# Reading a minibinder interface on an SRPBCC domain protein

The binder covers a patch of the target where helices, strands and loops meet, mixing aromatic rings, acidic side chains and several glycines. The target is an SRPBCC domain-containing protein from a Chloroflexota bacterium, and the binder is a helical minibinder of 91 residues.

Target sequence: MRSVITKQVTISRPIEQVWDALVDAASIAAWQGGGEVKSNARVGGRYAIFDGATTGKFTLVERPARLTYTWRQDNWEAAWPDSVVSWRLVAKGQGTVVRLRHQRLPNQEEFDGHASGWDEYFLHPMKEWLESRPPAAARSPVRRRRPAPKRSSV

Starting binder sequence: MSVKKNLPESFTPEEFALAEKLAKADRSVTDADVERLFEVLKKHMPGVEESLFAQLKAEYLRRRAASGGAGSQTLSVFIRLALRRLAEADQ

Modelled complex:
Amino acid sequence: MRSVITKQVTISRPIEQVWDALVDAASIAAWQGGGEVKSNARVGGRYAIFDGATTGKFTLVERPARLTYTWRQDNWEAAWPDSVVSWRLVAKGQGTVVRLRHQRLPNQEEFDGHASGWDEYFLHPMKEWLESRPPAAARSPVRRRRPAPKRSSV
Amino acid sequence: MSVKKNLPESFTPEEFALAEKLAKADRSVTDADVERLFEVLKKHMPGVEESLFAQLKAEYLRRRAASGGAGSQTLSVFIRLALRRLAEADQ
Repeated sequence: MRSVITKQVTISRPIEQVWDALVDAASIAAWQGGGEVKSNARVGGRYAIFDGATTGKFTLVERPARLTYTWRQDNWEAAWPDSVVSWRLVAKGQGTVVRLRHQRLPNQEEFDGHASGWDEYFLHPMKEWLESRPPAAARSPVRRRRPAPKRSSV
Repeated sequence: MSVKKNLPESFTPEEFALAEKLAKADRSVTDADVERLFEVLKKHMPGVEESLFAQLKAEYLRRRAASGGAGSQTLSVFIRLALRRLAEADQ
């Protein structure tokens, strides 16, 4: 069995909008085709998408670039460990390059199903939804606060 | 989360169990189960155009054949979204 699913798409929207489409419950509900969504995007927070068919727990949340969570289907055997999904987003011009890795799938059947399902139910609908909308930040006046310089990060 | 909220109250307990079986992508699902579910949906949802049932059934069966016929999580996602779309169209 191949051990890792990898996907890459480019979305012609700013990285912050793409990030929000990955983690914001109302956004996910919109692009997945409706239904209940729960998403508490902080380390230890839980999520449920596709009407609870898929659930997991956030393990890395570095807005807007890196996101990792566990991933389990509601029809998996209780003895099967959760799989792991990792996202990496990189701003490129006016768009975002989105990279996905999905590791530790329990068997070949789940690997094959998710390999096609990522494109069909997740990446394609999310990209279409994002690109059919105006940039969210452009809809509201932005009050800039003067940022204080921070000392160098370590 | 149960698919029961997206199904007409006129479904019998047996009919609800059939819908749940497909929604969970139970490995025992047969082609006959699929045909029966779509016939049951047609019976209980007179507001929906017959072509939509045919389209969704054909798409389900195409996805099932592509997955090798095993219980696929993509089939679970598909059927749950299809039931929601049918419920909305039945309005």

All the structures and effects on binding described here are computed predictions, and none is a laboratory measurement.

At the start, the binder's fourth helix presents Q73, T74, V77, F78, R80 and R84 to the target. Around it, binder K5, R27 and R63 form salt bridges with target E36, E109 and E120, respectively. Each variant is made from the running best and compared with it.

## R80W and R84Q

What happens when two arginines on helix 4 become tryptophan and glutamine? The predicted effect of R80W with R84Q is negative, and the starting design remains the running best.

Binder R80 originally forms a salt bridge with target D74 and a hydrogen bond to the backbone of target D51, while binder R84 pairs with the charge of that same D51. Neither replacement can be placed reliably. Removing positive charge beside these aspartates is a plausible cost, though the edits cannot be judged separately.

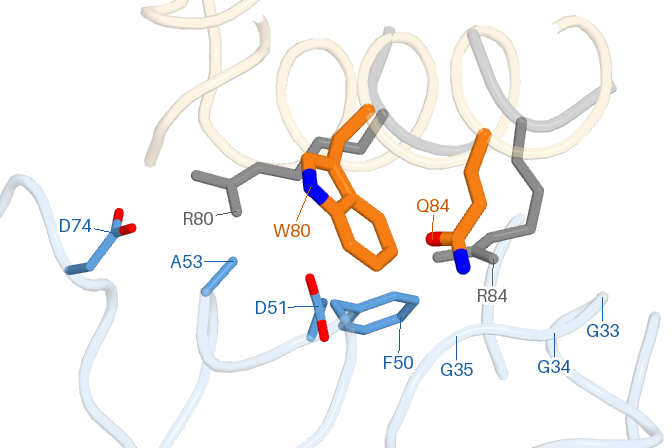
R80W and R84Q near target G34, D51 and D74, with old side chains in gray, new ones in orange and target residues in blue. Only one of the repeated predictions is pictured each time, with dashes for its possible hydrogen bonds; a bond that most other predictions lack is treated as absent in the text.

## Q73F

How does phenylalanine fare in place of glutamine early in helix 4? Q73F has a large positive predicted effect and joins the running best.

The binder's glutamine rests against target Q73 and H114. The phenylalanine keeps those neighbors and also reaches target F50, W71, G113 and G117. Aromatic residues offer nonpolar faces, and glycines let a ring approach the backbone closely, so better filling of this pocket probably explains the gain. It comes even though binder R84 loses its salt bridge to target D51.

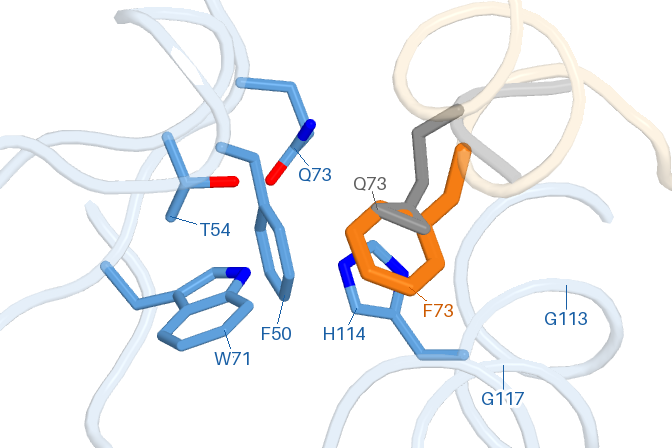
Binder Q73F among target F50, W71, Q73, H114 and G117.

## R63Q and F73Y

What follows from a glutamine on helix 3 together with a hydroxyl on the new ring? For R63Q with F73Y, the predicted effect is strongly negative.

Binder Q63 retains the arginine's hydrogen bond to target Y121 but, being neutral, cannot keep its salt bridge to target E120. The tyrosine occupies much the same pocket as the phenylalanine, losing touch with target G113. The missing charge, the cost of burying a hydroxyl, or both could be responsible.

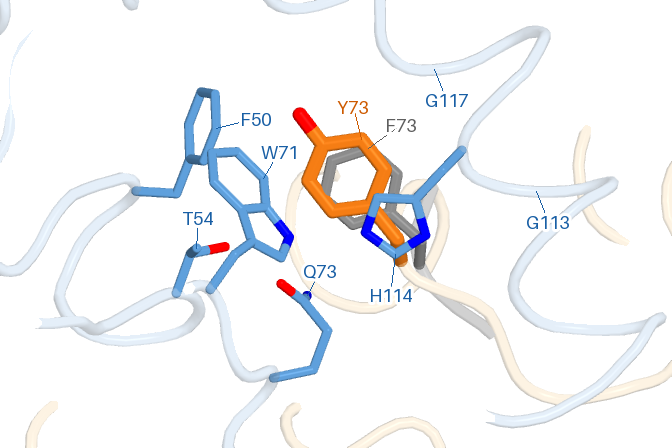
F73Y beside target F50, W71, G113 and H114.

## F73Y and L81V

And if that tyrosine comes with a shorter side chain farther along helix 4? F73Y with L81V also has a large negative predicted effect.

This time binder Y73 loses contact with target F50. Binder L81 also leans on that ring, whereas valine finds no lasting partner, so both edits take packing away from one target residue. Tyrosine looks suspect after these two variants, but neither tests it alone.

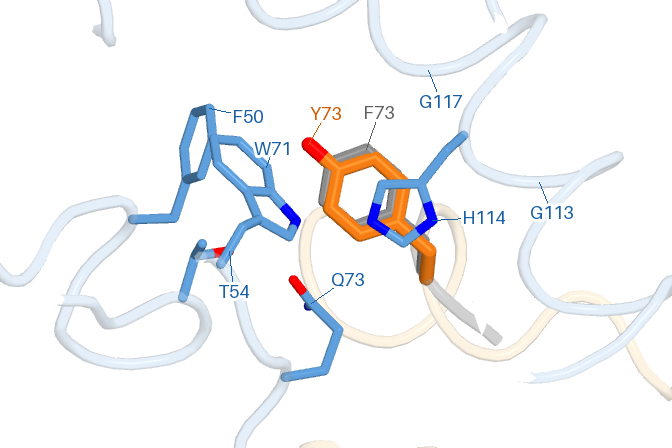
F73Y with target F50, W71, H114 and G117 around it.

## T74E

How does the interface respond to an acid next to binder F73? The predicted effect of T74E is negative by a wide margin.

Binder T74 lies against target Y121 and hydrogen bonds to it through the backbone. Glutamate keeps the packing but exchanges that bond for one to target S116. It also brings negative charge near target E120, and repulsion or the cost of shielding a charge from water may outweigh the new bond.

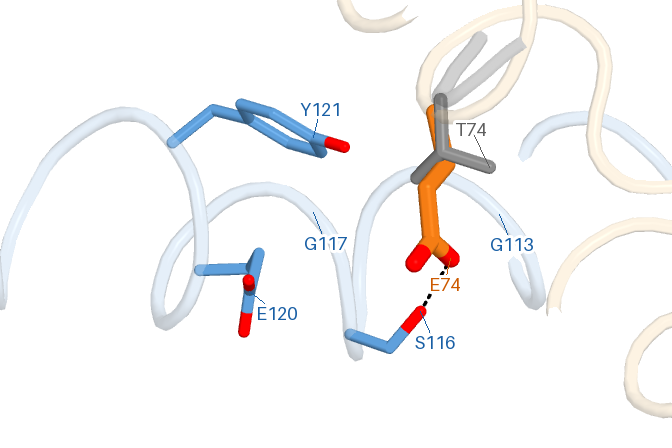
T74E near target S116, E120 and Y121.

## R27G and F78I

What comes of glycine in a binder loop and isoleucine on helix 4? Together, R27G and F78I have a strongly negative predicted effect.

Binder I78 settles against target Y121, which the phenylalanine only grazes in the running best. The glycine, however, erases the salt bridge from binder R27 to target E109 and may loosen the loop. Closer packing at one position evidently does not guarantee a better design overall.

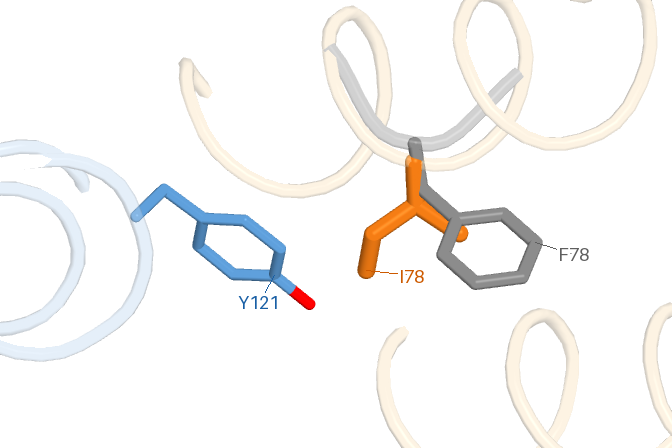
F78I beside target Y121.

## R27Q and S72T

What if that loop arginine becomes glutamine while a helix 4 serine becomes threonine? The predicted effect of R27Q with S72T is negative.

Binder Q27 merely brushes target E109, with no salt bridge. Binder S72 hydrogen bonds to target N75 and E110, but threonine holds no consistent contact. Since threonine also has a hydroxyl, its extra methyl group may interfere with the geometry those bonds need.

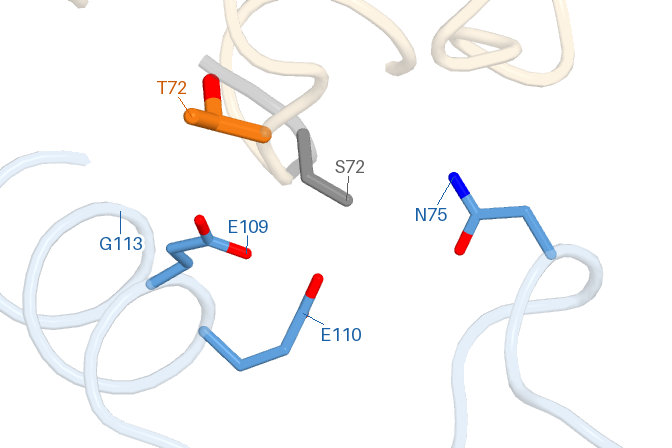
S72T near target N75, E109 and E110.

## R63S

How does serine compare with arginine on helix 3? On its own, R63S produces a large negative predicted effect.

The short serine scarcely reaches target E120 and Y121, losing the salt bridge to the first and the hydrogen bond to the second. The backbone bond from binder T74 to target Y121 disappears too. This isolated edit shows that the arginine matters, probably for both its reach and its charge.

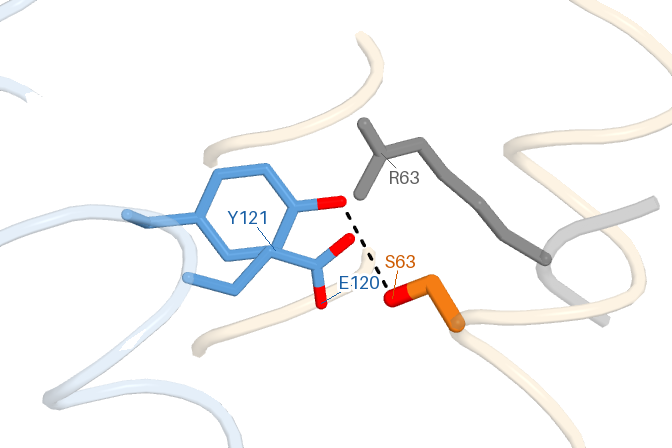
R63S beside target E120 and Y121.

## R63A and F73L

What do alanine on helix 3 and leucine in the pocket do together? R63A with F73L is strongly negative in its predicted effect.

Binder A63 makes no regular contact, so the link to target E120 is gone again. Binder L73 still meets target F50, W71, H114 and G117 but misses target Q73 and G113. It may fill the pocket less well than a ring, although losing the arginine could be enough to explain the result.

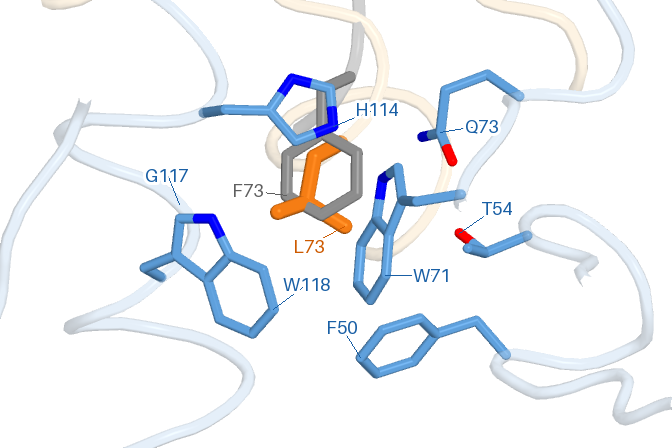
F73L among target F50, W71, H114 and G117.

## A70G and F73I

Where does isoleucine in the pocket lead, with glycine in the preceding loop? A large negative predicted effect follows from A70G with F73I.

Binder I73 touches target Q73, G113 and H114 but gives up target F50, W71 and G117. Its branched shape seems unable to span the pocket as phenylalanine does. Binder G70 also loses the alanine's contact with target D112, which may add to the cost.

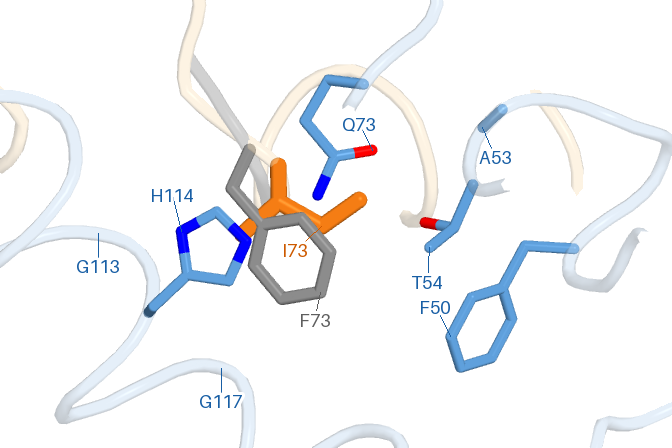
F73I near target F50, Q73, G113 and H114.

## V77N and F78M

How do asparagine and methionine fare side by side in the middle of helix 4? The predicted effect of V77N with F78M is positive, and both join Q73F in the running best.

Like the valine before it, binder N77 sits against target F50 and Y121, and binder M78 skims target Y121 much as the phenylalanine does. These contacts do not explain the gain. Elsewhere the fit shifts a little, with a backbone hydrogen bond to target N75 passing from binder K24 to A25.

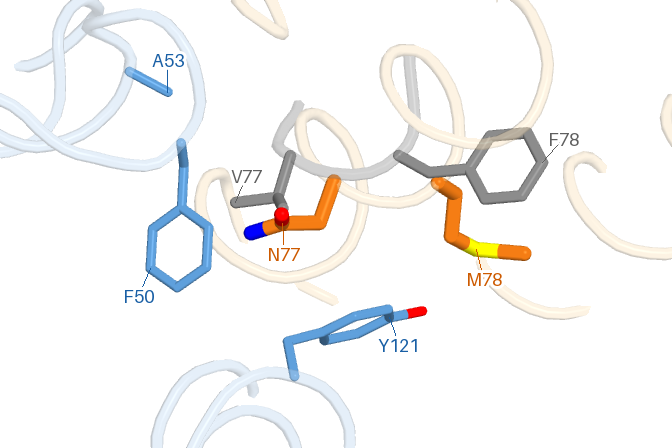
V77N and F78M beside target F50, A53 and Y121.

## F73T

What does a small polar side chain do at binder position 73? F73T has a strongly negative predicted effect.

In the running best, the phenylalanine contacts target F50, W71, Q73, H114 and G117. The threonine's placement is too uncertain to describe. With no other edit involved, the result supports the idea that this pocket needs a large nonpolar surface.

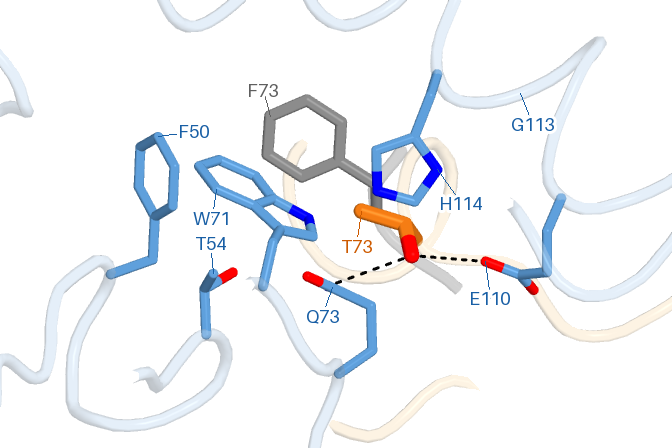
F73T with target F50, W71, Q73 and H114.

## R63K and G71A

What happens with lysine on helix 3 and alanine just before helix 4? For R63K with G71A, the predicted effect is large and negative.

Binder K63 keeps the positive charge yet hardly meets target E120, and the salt bridge is lost. Arginine's longer reach and broad charged tip may be needed here. Binder A71, like the glycine, only brushes the target, but binder R27 also loses its salt bridge to target E109, so the cause may be shared.

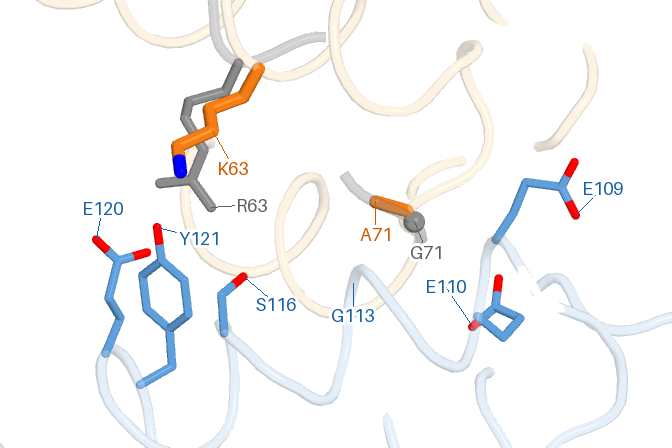
R63K and G71A near target E109, G113 and E120.

## R80K

How does the same arginine-to-lysine exchange play out on helix 4? R80K alone gives a strongly negative predicted effect.

In the running best, binder R80 hydrogen bonds to the backbone of target Q32 and G34, lies against target F50 and forms a salt bridge with target D51. The lysine has no dependable modelled position. Arginine's flat guanidinium group can donate hydrogen bonds across a wider span than lysine's single amine, which probably explains why charge alone is insufficient.

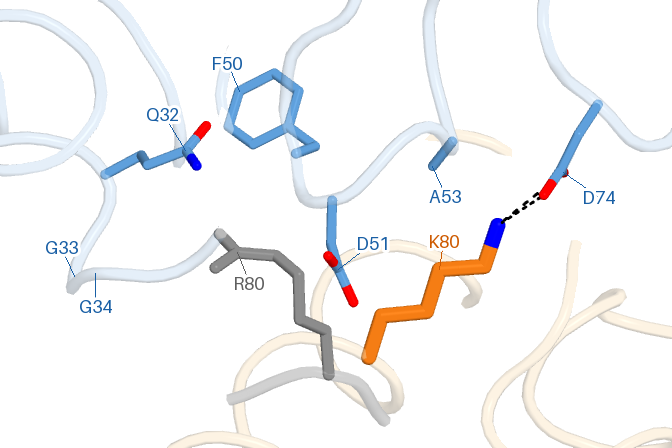
R80K among target Q32, G34, F50 and D51.

## G71F

What does an aromatic ring do in the loop leading into helix 4? The predicted effect of G71F is negative.

Binder G71 lightly touches target E109, E110 and G113, whereas phenylalanine presses against target D112 and G113. Meanwhile, neighboring binder S72 loses its packing with target Q73 and its backbone hydrogen bond to target E110. The added bulk appears to disturb the start of the helix.

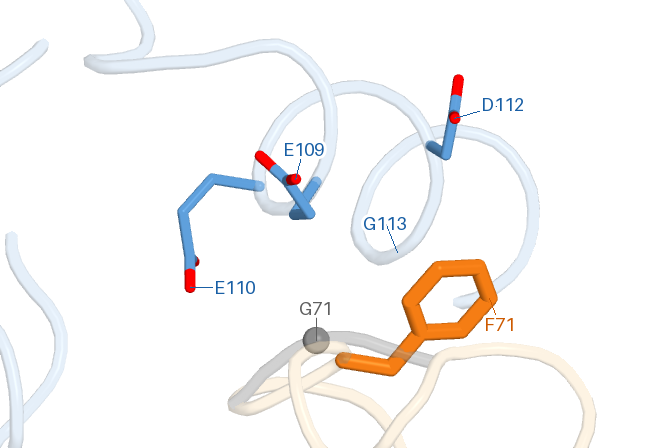
G71F beside target E109, E110, D112 and G113.

## D26R and R80K

What if a loop gains an arginine while helix 4 trades one for lysine? D26R with R80K has a large negative predicted effect.

Binder D26 has only a glancing contact with target N75, while binder R80 engages target D51 and the backbone of target Q32 and G34. Neither new side chain can be located with confidence. The result resembles R80K alone, so it says little about D26R except that it does not compensate.

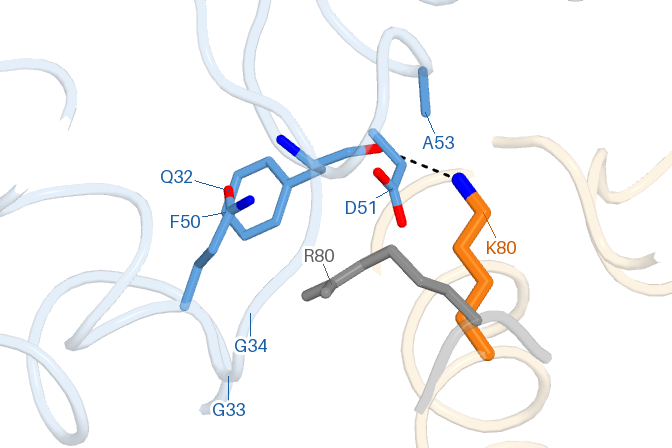
R80K near target Q32, G33, G34 and D51.

## K4L and R84F

How do nonpolar residues fare in place of positive charges near the N-terminus and late in helix 4? The predicted effect of K4L with R84F is positive, and both edits enter the running best.

Binder F84 gives up the arginine's salt bridge to target D51 and hydrogen bond to target G33, and instead lies on target G33 and G34. Exposed glycine backbone can suit a flat ring. Binder L4 only grazes target D51, but binder S2 and V3 now hydrogen bond to that aspartate, while binder R80 loses its salt bridge to it. The gain could come from the ring, the rearranged N-terminus or both.

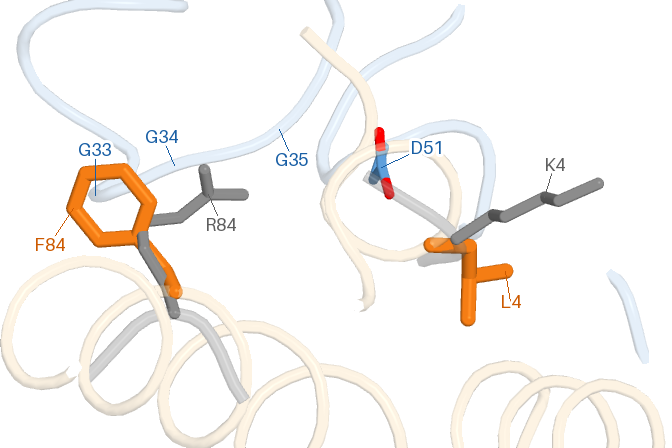
R84F and K4L with target G33, G34, G35 and D51.

## What this target wants from a binder

The overall best design carries K4L, Q73F, V77N, F78M and R84F. It is predicted to be far better than the start, and its interface is modelled with confidence.

Final binder sequence: MSVLKNLPESFTPEEFALAEKLAKADRSVTDADVERLFEVLKKHMPGVEESLFAQLKAEYLRRRAASGGAGSFTLSNMIRLALFRLAEADQ

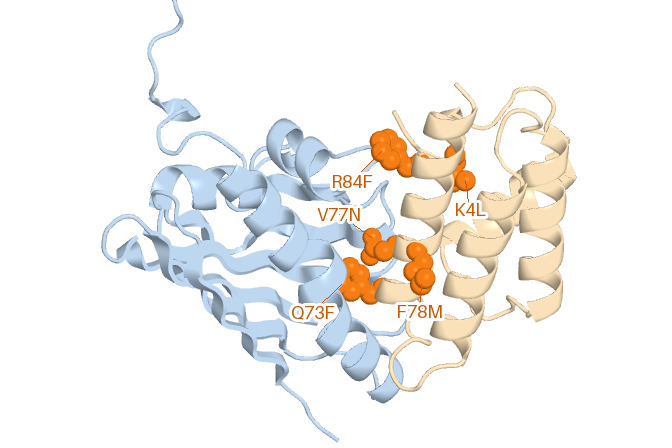
The whole final complex, with the target in pale blue, the binder in pale orange and side chains that differ from the start as orange spheres.

The predictions favor an interface centered on helix 4, with phenylalanine at binder position 73 filling the pocket formed by target F50, W71, Q73, H114 and G117. They also favor arginine at binder position 63, reaching target E120, and at position 80, bonding to the backbone of target Q32 and G34. Single edits support all three choices.

Near the pocket, the predictions prefer the binder's small G71 and T74, and probably S72. Binder N77 with M78, and L4 with F84, are favored as pairs, with no individual credit established.

The predictions argue against threonine at binder position 73, serine at 63, lysine at 80, glutamate at 74 and a bulky ring at 71. Tyrosine, leucine or isoleucine at 73, and the loss of binder R27 or L81, also appear only in poorer variants, though always alongside another edit. On this surface, a side chain's shape and reach seem to matter as much as its charge or hydrophobicity.